The target is an exonuclease from Paenibacillus, or possibly one domain of it. Its site is mostly helical, mixing hydrophobic patches with polar and charged side chains.

Target: MNIHHLVHCSQLKTGLLEIACLLDDDEQYTRPMAVRDLKKLIEQAVLLESACQGERCPVCHRMHECGH

Starting antibody Fv: VH: QVQLVQSGAEVKKPGSSVKVSCKASGGTFSNYYFIWVRQAPGQGLEWMGRIIVLADVTNYAQKFQGRVTITADKSTTTAYMELSSLRSEDTAVYYCAREPVGFVLGSIVDWGQGTLVTVSS VL: DIQMTQSPSTLSASVGDRVTITCRASQSIYSYLAWYQQKPGKAPKLLIYKAKYLQSGVPSRFSGSGSGTEFTLTISSLQPDDFATYYCQQDDDTPYTFGQGTKLEIK

Predicted structure:
Amino acid sequence: MNIHHLVHCSQLKTGLLEIACLLDDDEQYTRPMAVRDLKKLIEQAVLLESACQGERCPVCHRMHECGH
Amino acid sequence: QVQLVQSGAEVKKPGSSVKVSCKASGGTFSNYYFIWVRQAPGQGLEWMGRIIVLADVTNYAQKFQGRVTITADKSTTTAYMELSSLRSEDTAVYYCAREPVGFVLGSIVDWGQGTLVTVSS
Amino acid sequence: DIQMTQSPSTLSASVGDRVTITCRASQSIYSYLAWYQQKPGKAPKLLIYKAKYLQSGVPSRFSGSGSGTEFTLTISSLQPDDFATYYCQQDDDTPYTFGQGTKLEIK
Repeated sequence: MNIHHLVHCSQLKTGLLEIACLLDDDEQYTRPMAVRDLKKLIEQAVLLESACQGERCPVCHRMHECGH
Repeated sequence: QVQLVQSGAEVKKPGSSVKVSCKASGGTFSNYYFIWVRQAPGQGLEWMGRIIVLADVTNYAQKFQGRVTITADKSTTTAYMELSSLRSEDTAVYYCAREPVGFVLGSIVDWGQGTLVTVSS
Repeated sequence: DIQMTQSPSTLSASVGDRVTITCRASQSIYSYLAWYQQKPGKAPKLLIYKAKYLQSGVPSRFSGSGSGTEFTLTISSLQPDDFATYYCQQDDDTPYTFGQGTKLEIK
């Protein structure tokens, strides 16, 4: 496992925990606010997957590898 | 402790280009957005664009689309902003800033010291 | 682009006063609003993020409130160090636009 990938995963995990804590503790934190925060975290996760995963393109047969 | 150090002031002629550097220390370079903001003399802050270093994805304000290029070099932990076709109204202090990726609460925004770019004939 | 409008443009106040600065967005930005303080010749300093959360190291006399399109920054008891220009910024959708600024001056 690449150590830089672990850093990114930890930051995303922190974001998820922050949302969970807000849902538990902040009566002014509404469901629509949580959905917006989740969408932003999901977008970051998709970018991380694209940058970090080596996938062979089925058309060009090239490897797309994270941080290589 | 965490610092962004920008390149020095520049004097440029109309029609030329400028490339400002922003050297980052502390943290993992790829774990940040890098942002460029400018401020003309006596004026407010103007967001120019950002780079998501991890994905090499940029977003620019429409006003600067076609004239601005934001890049990042992981090997030197340096972000760059290049503005072309300079005009006198581009005279401003140019700031770099960064925010960590992945957090919902607490955005640590480190700012560089600013770089004065003067465009004069 | 999301337009951010601050009021007032200039505010004169005395040490010890309670001051309020408002910021309006041209569309809902949920709670994606930050407040910055800037002194002449210095980079902006983050005060409040996510509309209401105090940045580490910022005095508790600063507070933020609001959601949707209308937001406020409040300084409960103005100190000499607080005379500066204040900016709001939305960070919901790019470009992450700033308000035009509010200059807080000593009376």

All structures and outcomes here are computed, and experiments might show otherwise. Numbering is sequential along each chain. Antibody residues are marked HC (heavy chain) or LC (light chain), and unmarked residues are the target's. Each mutant is compared with the parent, the best design so far, which changes only where stated.

HC I52, in CDR2, rests against target L47. What does HC I52E do?

Prediction: Predicted binding is essentially unchanged. The glutamate only grazes H8 and L47, while HC S30 gains contact with H4. The isoleucine's packing seems to contribute little.

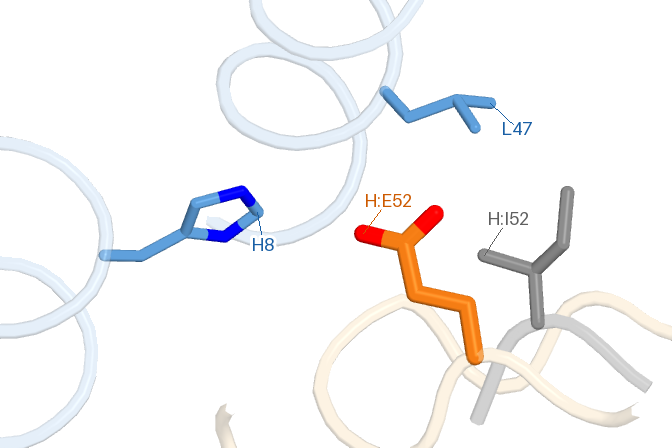
HC I52E near target H8 and L47, with the old side chain gray, the new one orange and target residues blue. Only one of the repeated predictions is pictured each time, with dashes for its possible hydrogen bonds; some don't hold up in repeat predictions, and the text doesn't count them.

LC Y32, in CDR1, lies against R36 and K40 and hydrogen-bonds to D37 and its backbone. How does LC Y32I fare?

Prediction: The mutant is predicted to bind worse, and its pose is too uncertain to read. Isoleucine's side chain cannot donate a hydrogen bond to D37, a plausible cause.

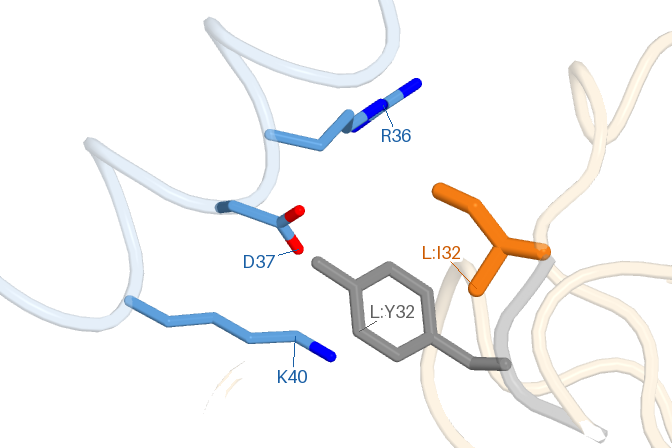
LC Y32I with target R36, D37 and K40.

HC Y33, in CDR1, hydrogen-bonds to Q44, and HC L54, in CDR2, contacts H8. What follows from HC Y33H/L54V?

Prediction: The pair is predicted to bind about as well as the parent. Histidine makes no lasting contact, while valine still reaches H8. The tyrosine's bond may be dispensable, though neither replacement is tested alone.

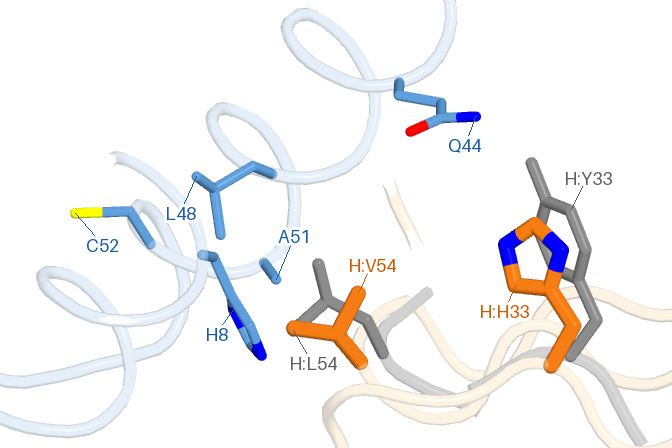
HC Y33H/L54V with target H8, Q44, L48, A51 and C52.

LC Y53, in CDR2, hydrogen-bonds to D26 in a target loop. What is the effect of LC Y53L?

Prediction: Predicted binding is reduced, and no reliable pose emerges. Losing the hydroxyl or the ring beside this acidic residue may be responsible.

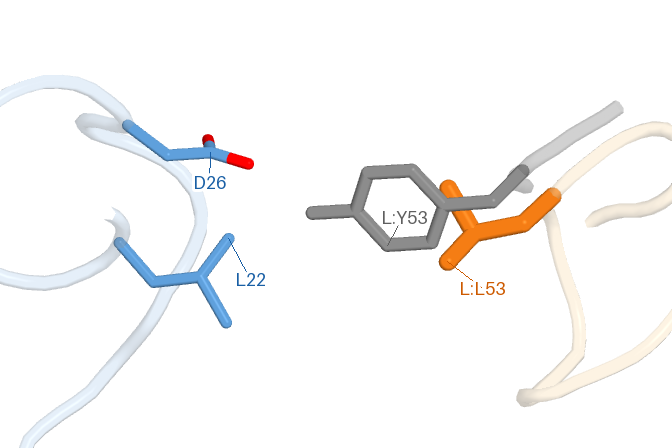
LC Y53L with target L22 and D26.

HC E99, in CDR3, has no consistent contact with the target. How does HC E99Q compare?

Prediction: It is a better predicted binder and becomes the parent. Glutamine makes no steady contact either, and HC V101 stops packing against Q44, so the contacts do not explain the gain. Removing the charge might help the loop settle.

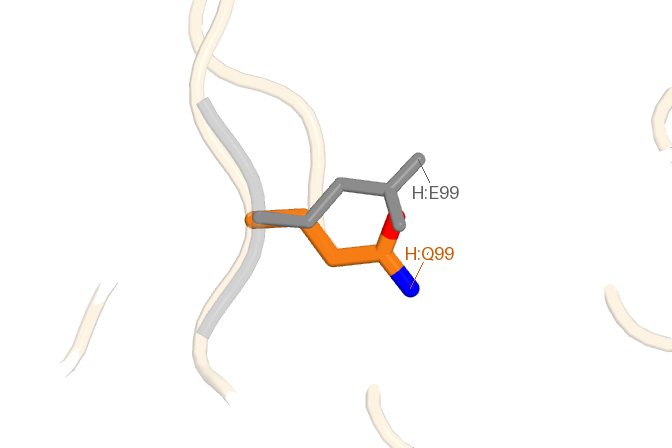
HC E99Q, with no target residue near enough to draw.

HC A55, in CDR2, just brushes L47 and A51. What happens with HC A55Y?

Prediction: The mutant is predicted to bind more tightly and is carried forward. Tyrosine packs against H5, H8, L47, L48 and A51 and hydrogen-bonds to H8. HC L54 also reaches H4, although HC V101 loses its backbone bond to Q11. The ring probably covers a partly hydrophobic patch that alanine leaves open.

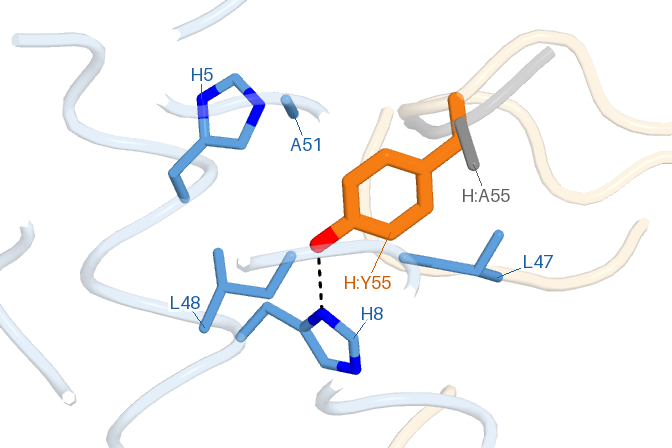
HC A55Y with target H5, H8, L47, L48 and A51.

Neither HC F34, in CDR1, nor HC G106, in CDR3, steadily touches the target. What does HC F34I/G106S do?

Prediction: Predicted binding is improved, and the parent now includes both replacements. Neither makes a lasting contact, but HC V101 regains its backbone bond to Q11. A shift in loop support could be the reason, and the credit cannot be divided.

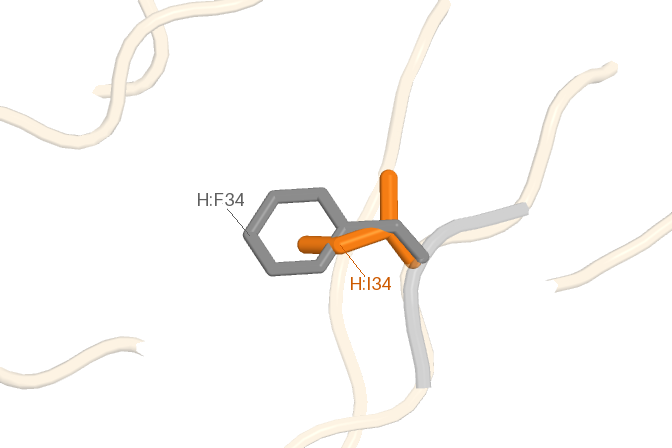
The HC F34I replacement, with no target residue in drawing range.

LC D91, in CDR3, lies just within reach of K40. How does LC D91R fare?

Prediction: It is a poorer predicted binder. Arginine likewise only skims K40. LC D92 loses a backbone bond to R36, though LC Y32 and LC K52 gain hydrogen bonds. A positive charge near K40 and R36 is probably unfavorable.

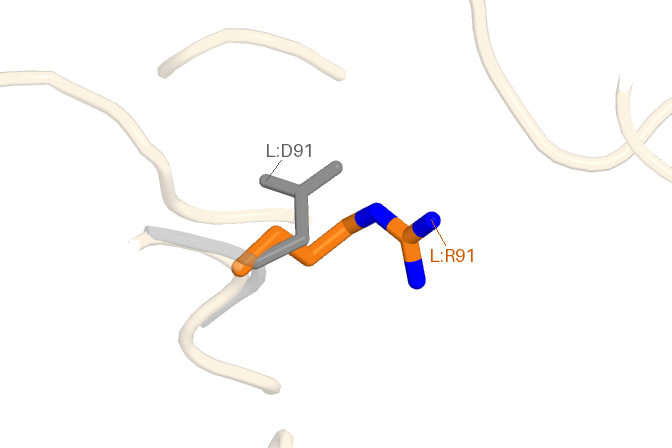
LC D91R, with no target residue close enough to show.

HC Y55 covers the patch from H5 to A51, while HC V101, in CDR3, contacts H8 and bonds to Q11 through its backbone. What comes of HC Y55A/V101A?

Prediction: This mutant is predicted to bind far worse. HC A55 packs only against L47, and HC A101 hardly meets H8, Q11 or Q44. Both withdraw from H8, but the pair alone cannot show which loss matters.

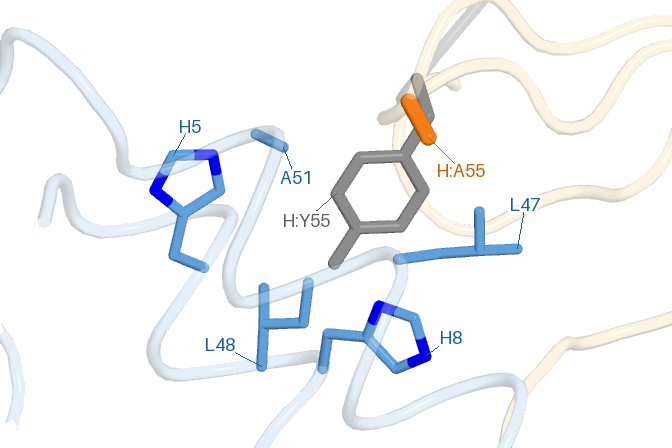
HC Y55A, from the double mutant, with target H5, H8, L47, L48 and A51.

What about HC Y55A alone, at the tyrosine that covers this patch and hydrogen-bonds to H8?

Prediction: It is predicted to bind more weakly, by a smaller margin than the double mutant. Alanine merely brushes L47 and A51, supporting the idea that the tyrosine's coverage matters.

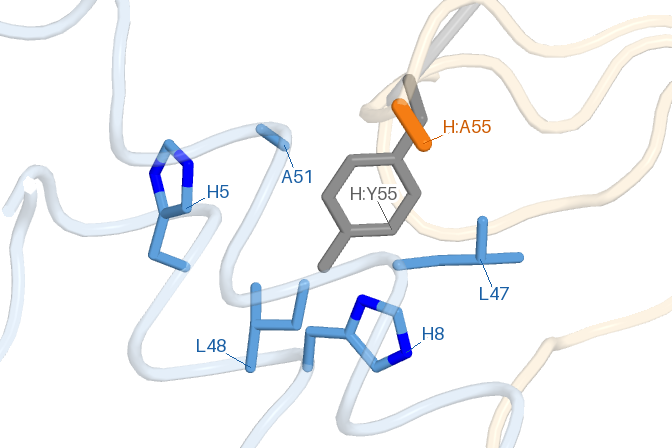
HC Y55A with target H5, H8, L47, L48 and A51.

HC G102, in CDR3, hydrogen-bonds to Q44 through its backbone. What is the effect of HC G102H?

Prediction: Predicted binding is greatly reduced. Histidine scarcely touches Q11 and Q44, and the backbone bond disappears. HC V101 also loses its bond to Q11, and HC V104 leaves L41. A side chain here probably displaces the loop.

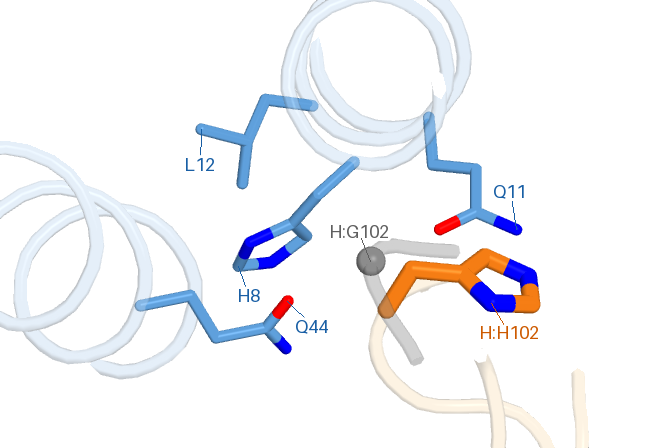
HC G102H with target H8, Q11, L12 and Q44.

How does a smaller side chain, HC G102T, compare with the glycine bonded to Q44?

Prediction: It too is a much poorer predicted binder. Threonine packs against Q11, but the backbone bonds from HC 102 to Q44 and HC V101 to Q11 are lost. The loop may need glycine's flexibility as well as its small size.

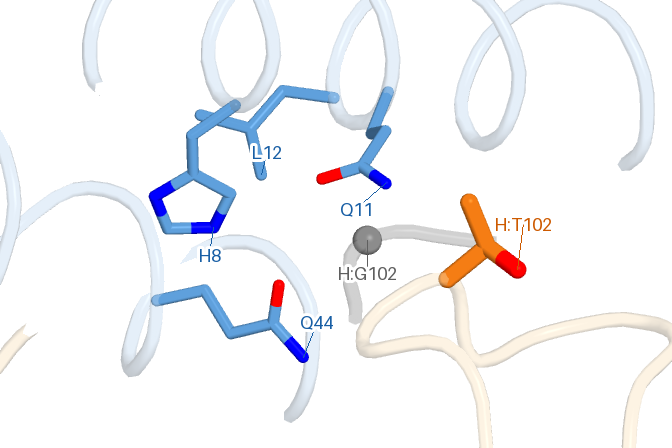
HC G102T with target H8, Q11, L12 and Q44.

LC Y32 still lies against R36 and K40 and bonds to D37. What does LC Y32W do?

Prediction: Predicted binding stays about level. Tryptophan hydrogen-bonds to D37 and packs against D37 and K40. Unlike isoleucine, it offers a donor on a long side chain, which may be what this position needs.

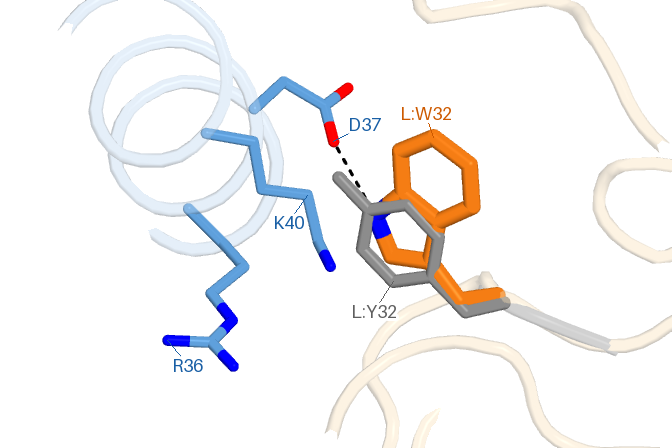
LC Y32W with target R36, D37 and K40.

What happens when HC G102N replaces the glycine whose backbone meets Q44?

Prediction: The mutant is predicted to bind worse, though less severely than with histidine or threonine. Asparagine rests on Q11, HC V101 switches its backbone bond from Q11 to Q44, and HC F103 moves from Q11 and T14 to D37 and K40. This rearrangement appears to compensate only partly.

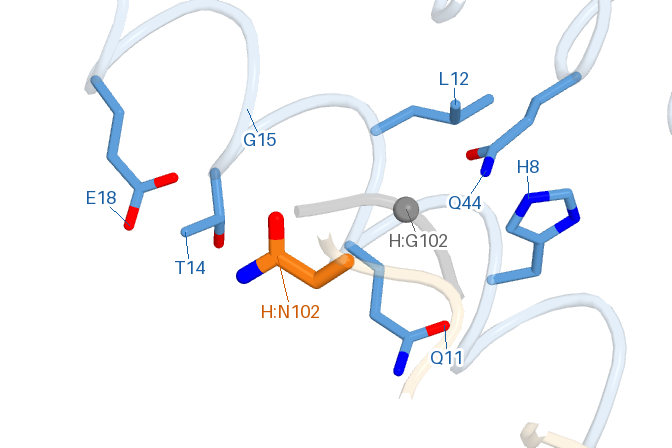
HC G102N with target H8, Q11, L12, T14, G15, E18 and Q44.

HC V101 contacts H8 and bonds to Q11 through its backbone. How does HC V101A fare alone?

Prediction: It is predicted to bind more weakly. Alanine only grazes H8, Q11 and Q44, suggesting that valine's bulk helps seat the loop. Both replacements in HC Y55A/V101A thus carry a predicted cost.

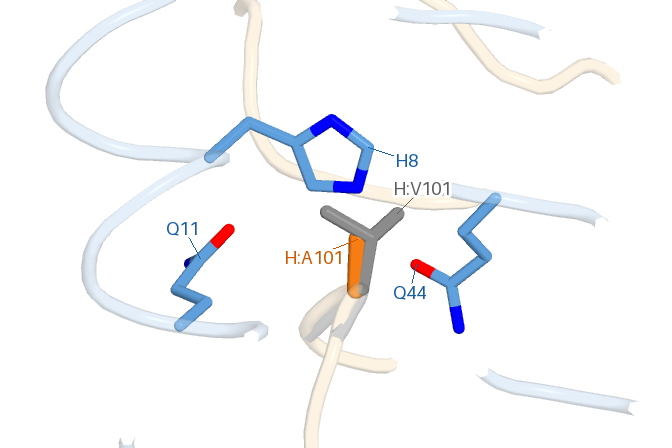
HC V101A with target H8, Q11 and Q44.

HC L54 packs against H4, H5 and H8, beside HC Y55 on its patch. What follows from HC L54A/Y55D?

Prediction: The result is a far poorer predicted binder. Aspartate keeps a hydrogen bond to H8 but none of the ring's packing, alanine barely reaches H4 and H5, and HC N31 lets go of H4 and V7. The bond apparently cannot replace the lost coverage, though each replacement's share is unknown.

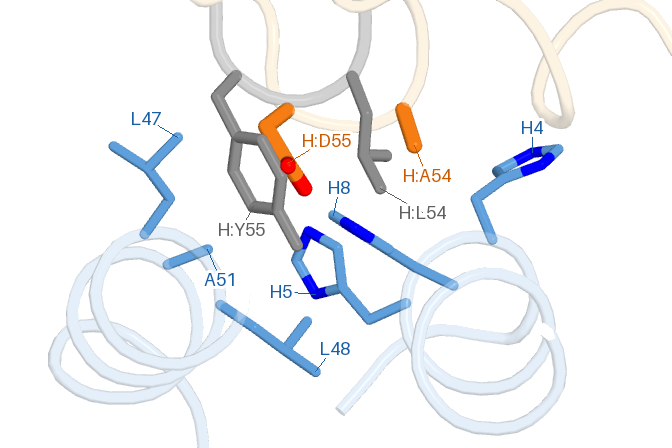
HC L54A/Y55D with target H4, H5, H8, L47, L48 and A51.

What does LC Y32R do in place of the tyrosine that meets R36, D37 and K40?

Prediction: Predicted binding is about the same. Arginine forms a salt bridge with D37 and lies against K40, while LC D92 loses its salt bridge to K40. These changes may cancel, and a donor for D37 again seems to suffice.

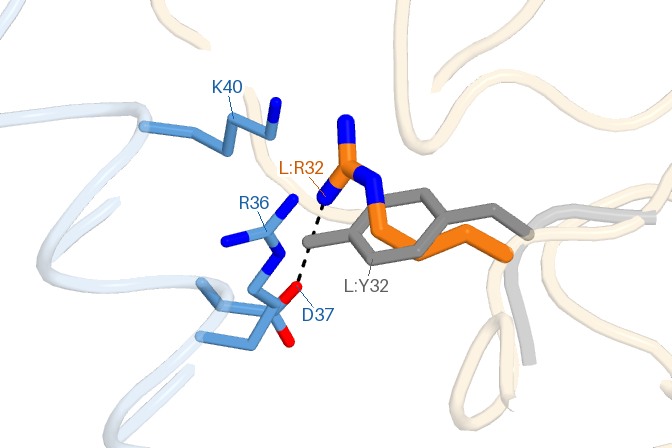
LC Y32R with target R36, D37 and K40.

HC G102 bonds to Q44, while LC Y53 now only brushes L22 and D26. How does HC G102K/LC Y53I compare?

Prediction: It is predicted to bind much more weakly. Lysine hardly touches Q11, isoleucine makes no steady contact, and HC F103 trades T14 for L41. HC N31 also leaves H4 and V7. Other replacements at both positions lower predicted binding, so either could contribute.

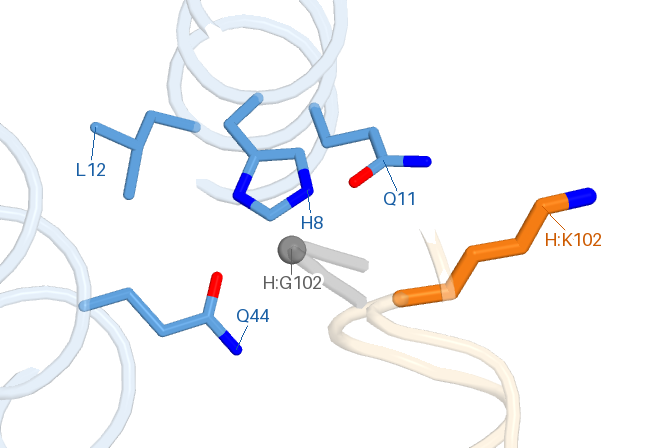
HC G102K, from the double mutant, with target H8, Q11, L12 and Q44.

The best design carries HC F34I/A55Y/E99Q/G106S and the original LC. It is predicted to bind far better than the starting Fv, with moderate confidence in the modelled interface.

Final design: VH: QVQLVQSGAEVKKPGSSVKVSCKASGGTFSNYYIIWVRQAPGQGLEWMGRIIVLYDVTNYAQKFQGRVTITADKSTTTAYMELSSLRSEDTAVYYCARQPVGFVLSSIVDWGQGTLVTVSS VL: DIQMTQSPSTLSASVGDRVTITCRASQSIYSYLAWYQQKPGKAPKLLIYKAKYLQSGVPSRFSGSGSGTEFTLTISSLQPDDFATYYCQQDDDTPYTFGQGTKLEIK

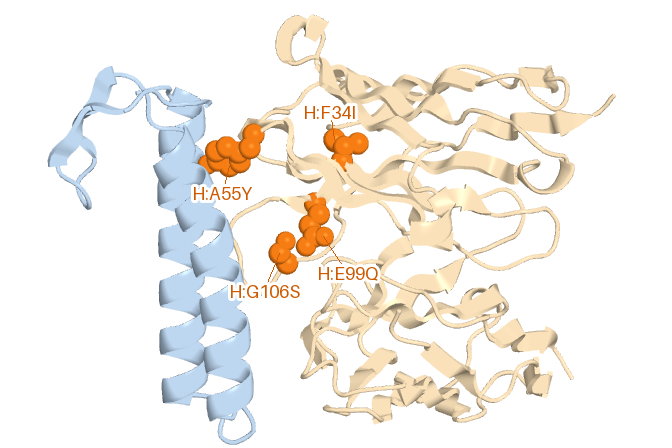
The final complex, with the target pale blue, the binder pale orange and changed side chains as orange spheres.

Against this target, the predictions favor a large ring such as tyrosine at HC 55, covering H5, H8, L47, L48 and A51. In HC CDR3 they favor valine at 101 against H8 and glycine at 102 beside Q44. Hydrophobic HC F103, V104 and L105 lie along the helix from Q11 to I19, though their replacement is untested. Behind the interface, HC Q99 and the HC I34/S106 pair are preferred.

On the charged side, the predictions favor a long hydrogen-bond donor for D37 at LC 32, whether tyrosine, tryptophan or arginine, and retaining LC Y53. The model also pairs LC D92 with R36 and K40, LC K50 with D37, and LC K52 with D26. They weigh against small residues at HC 55 and 101, a side chain at HC 102, aliphatic replacements at LC 32 and 53, and a positive charge at LC 91.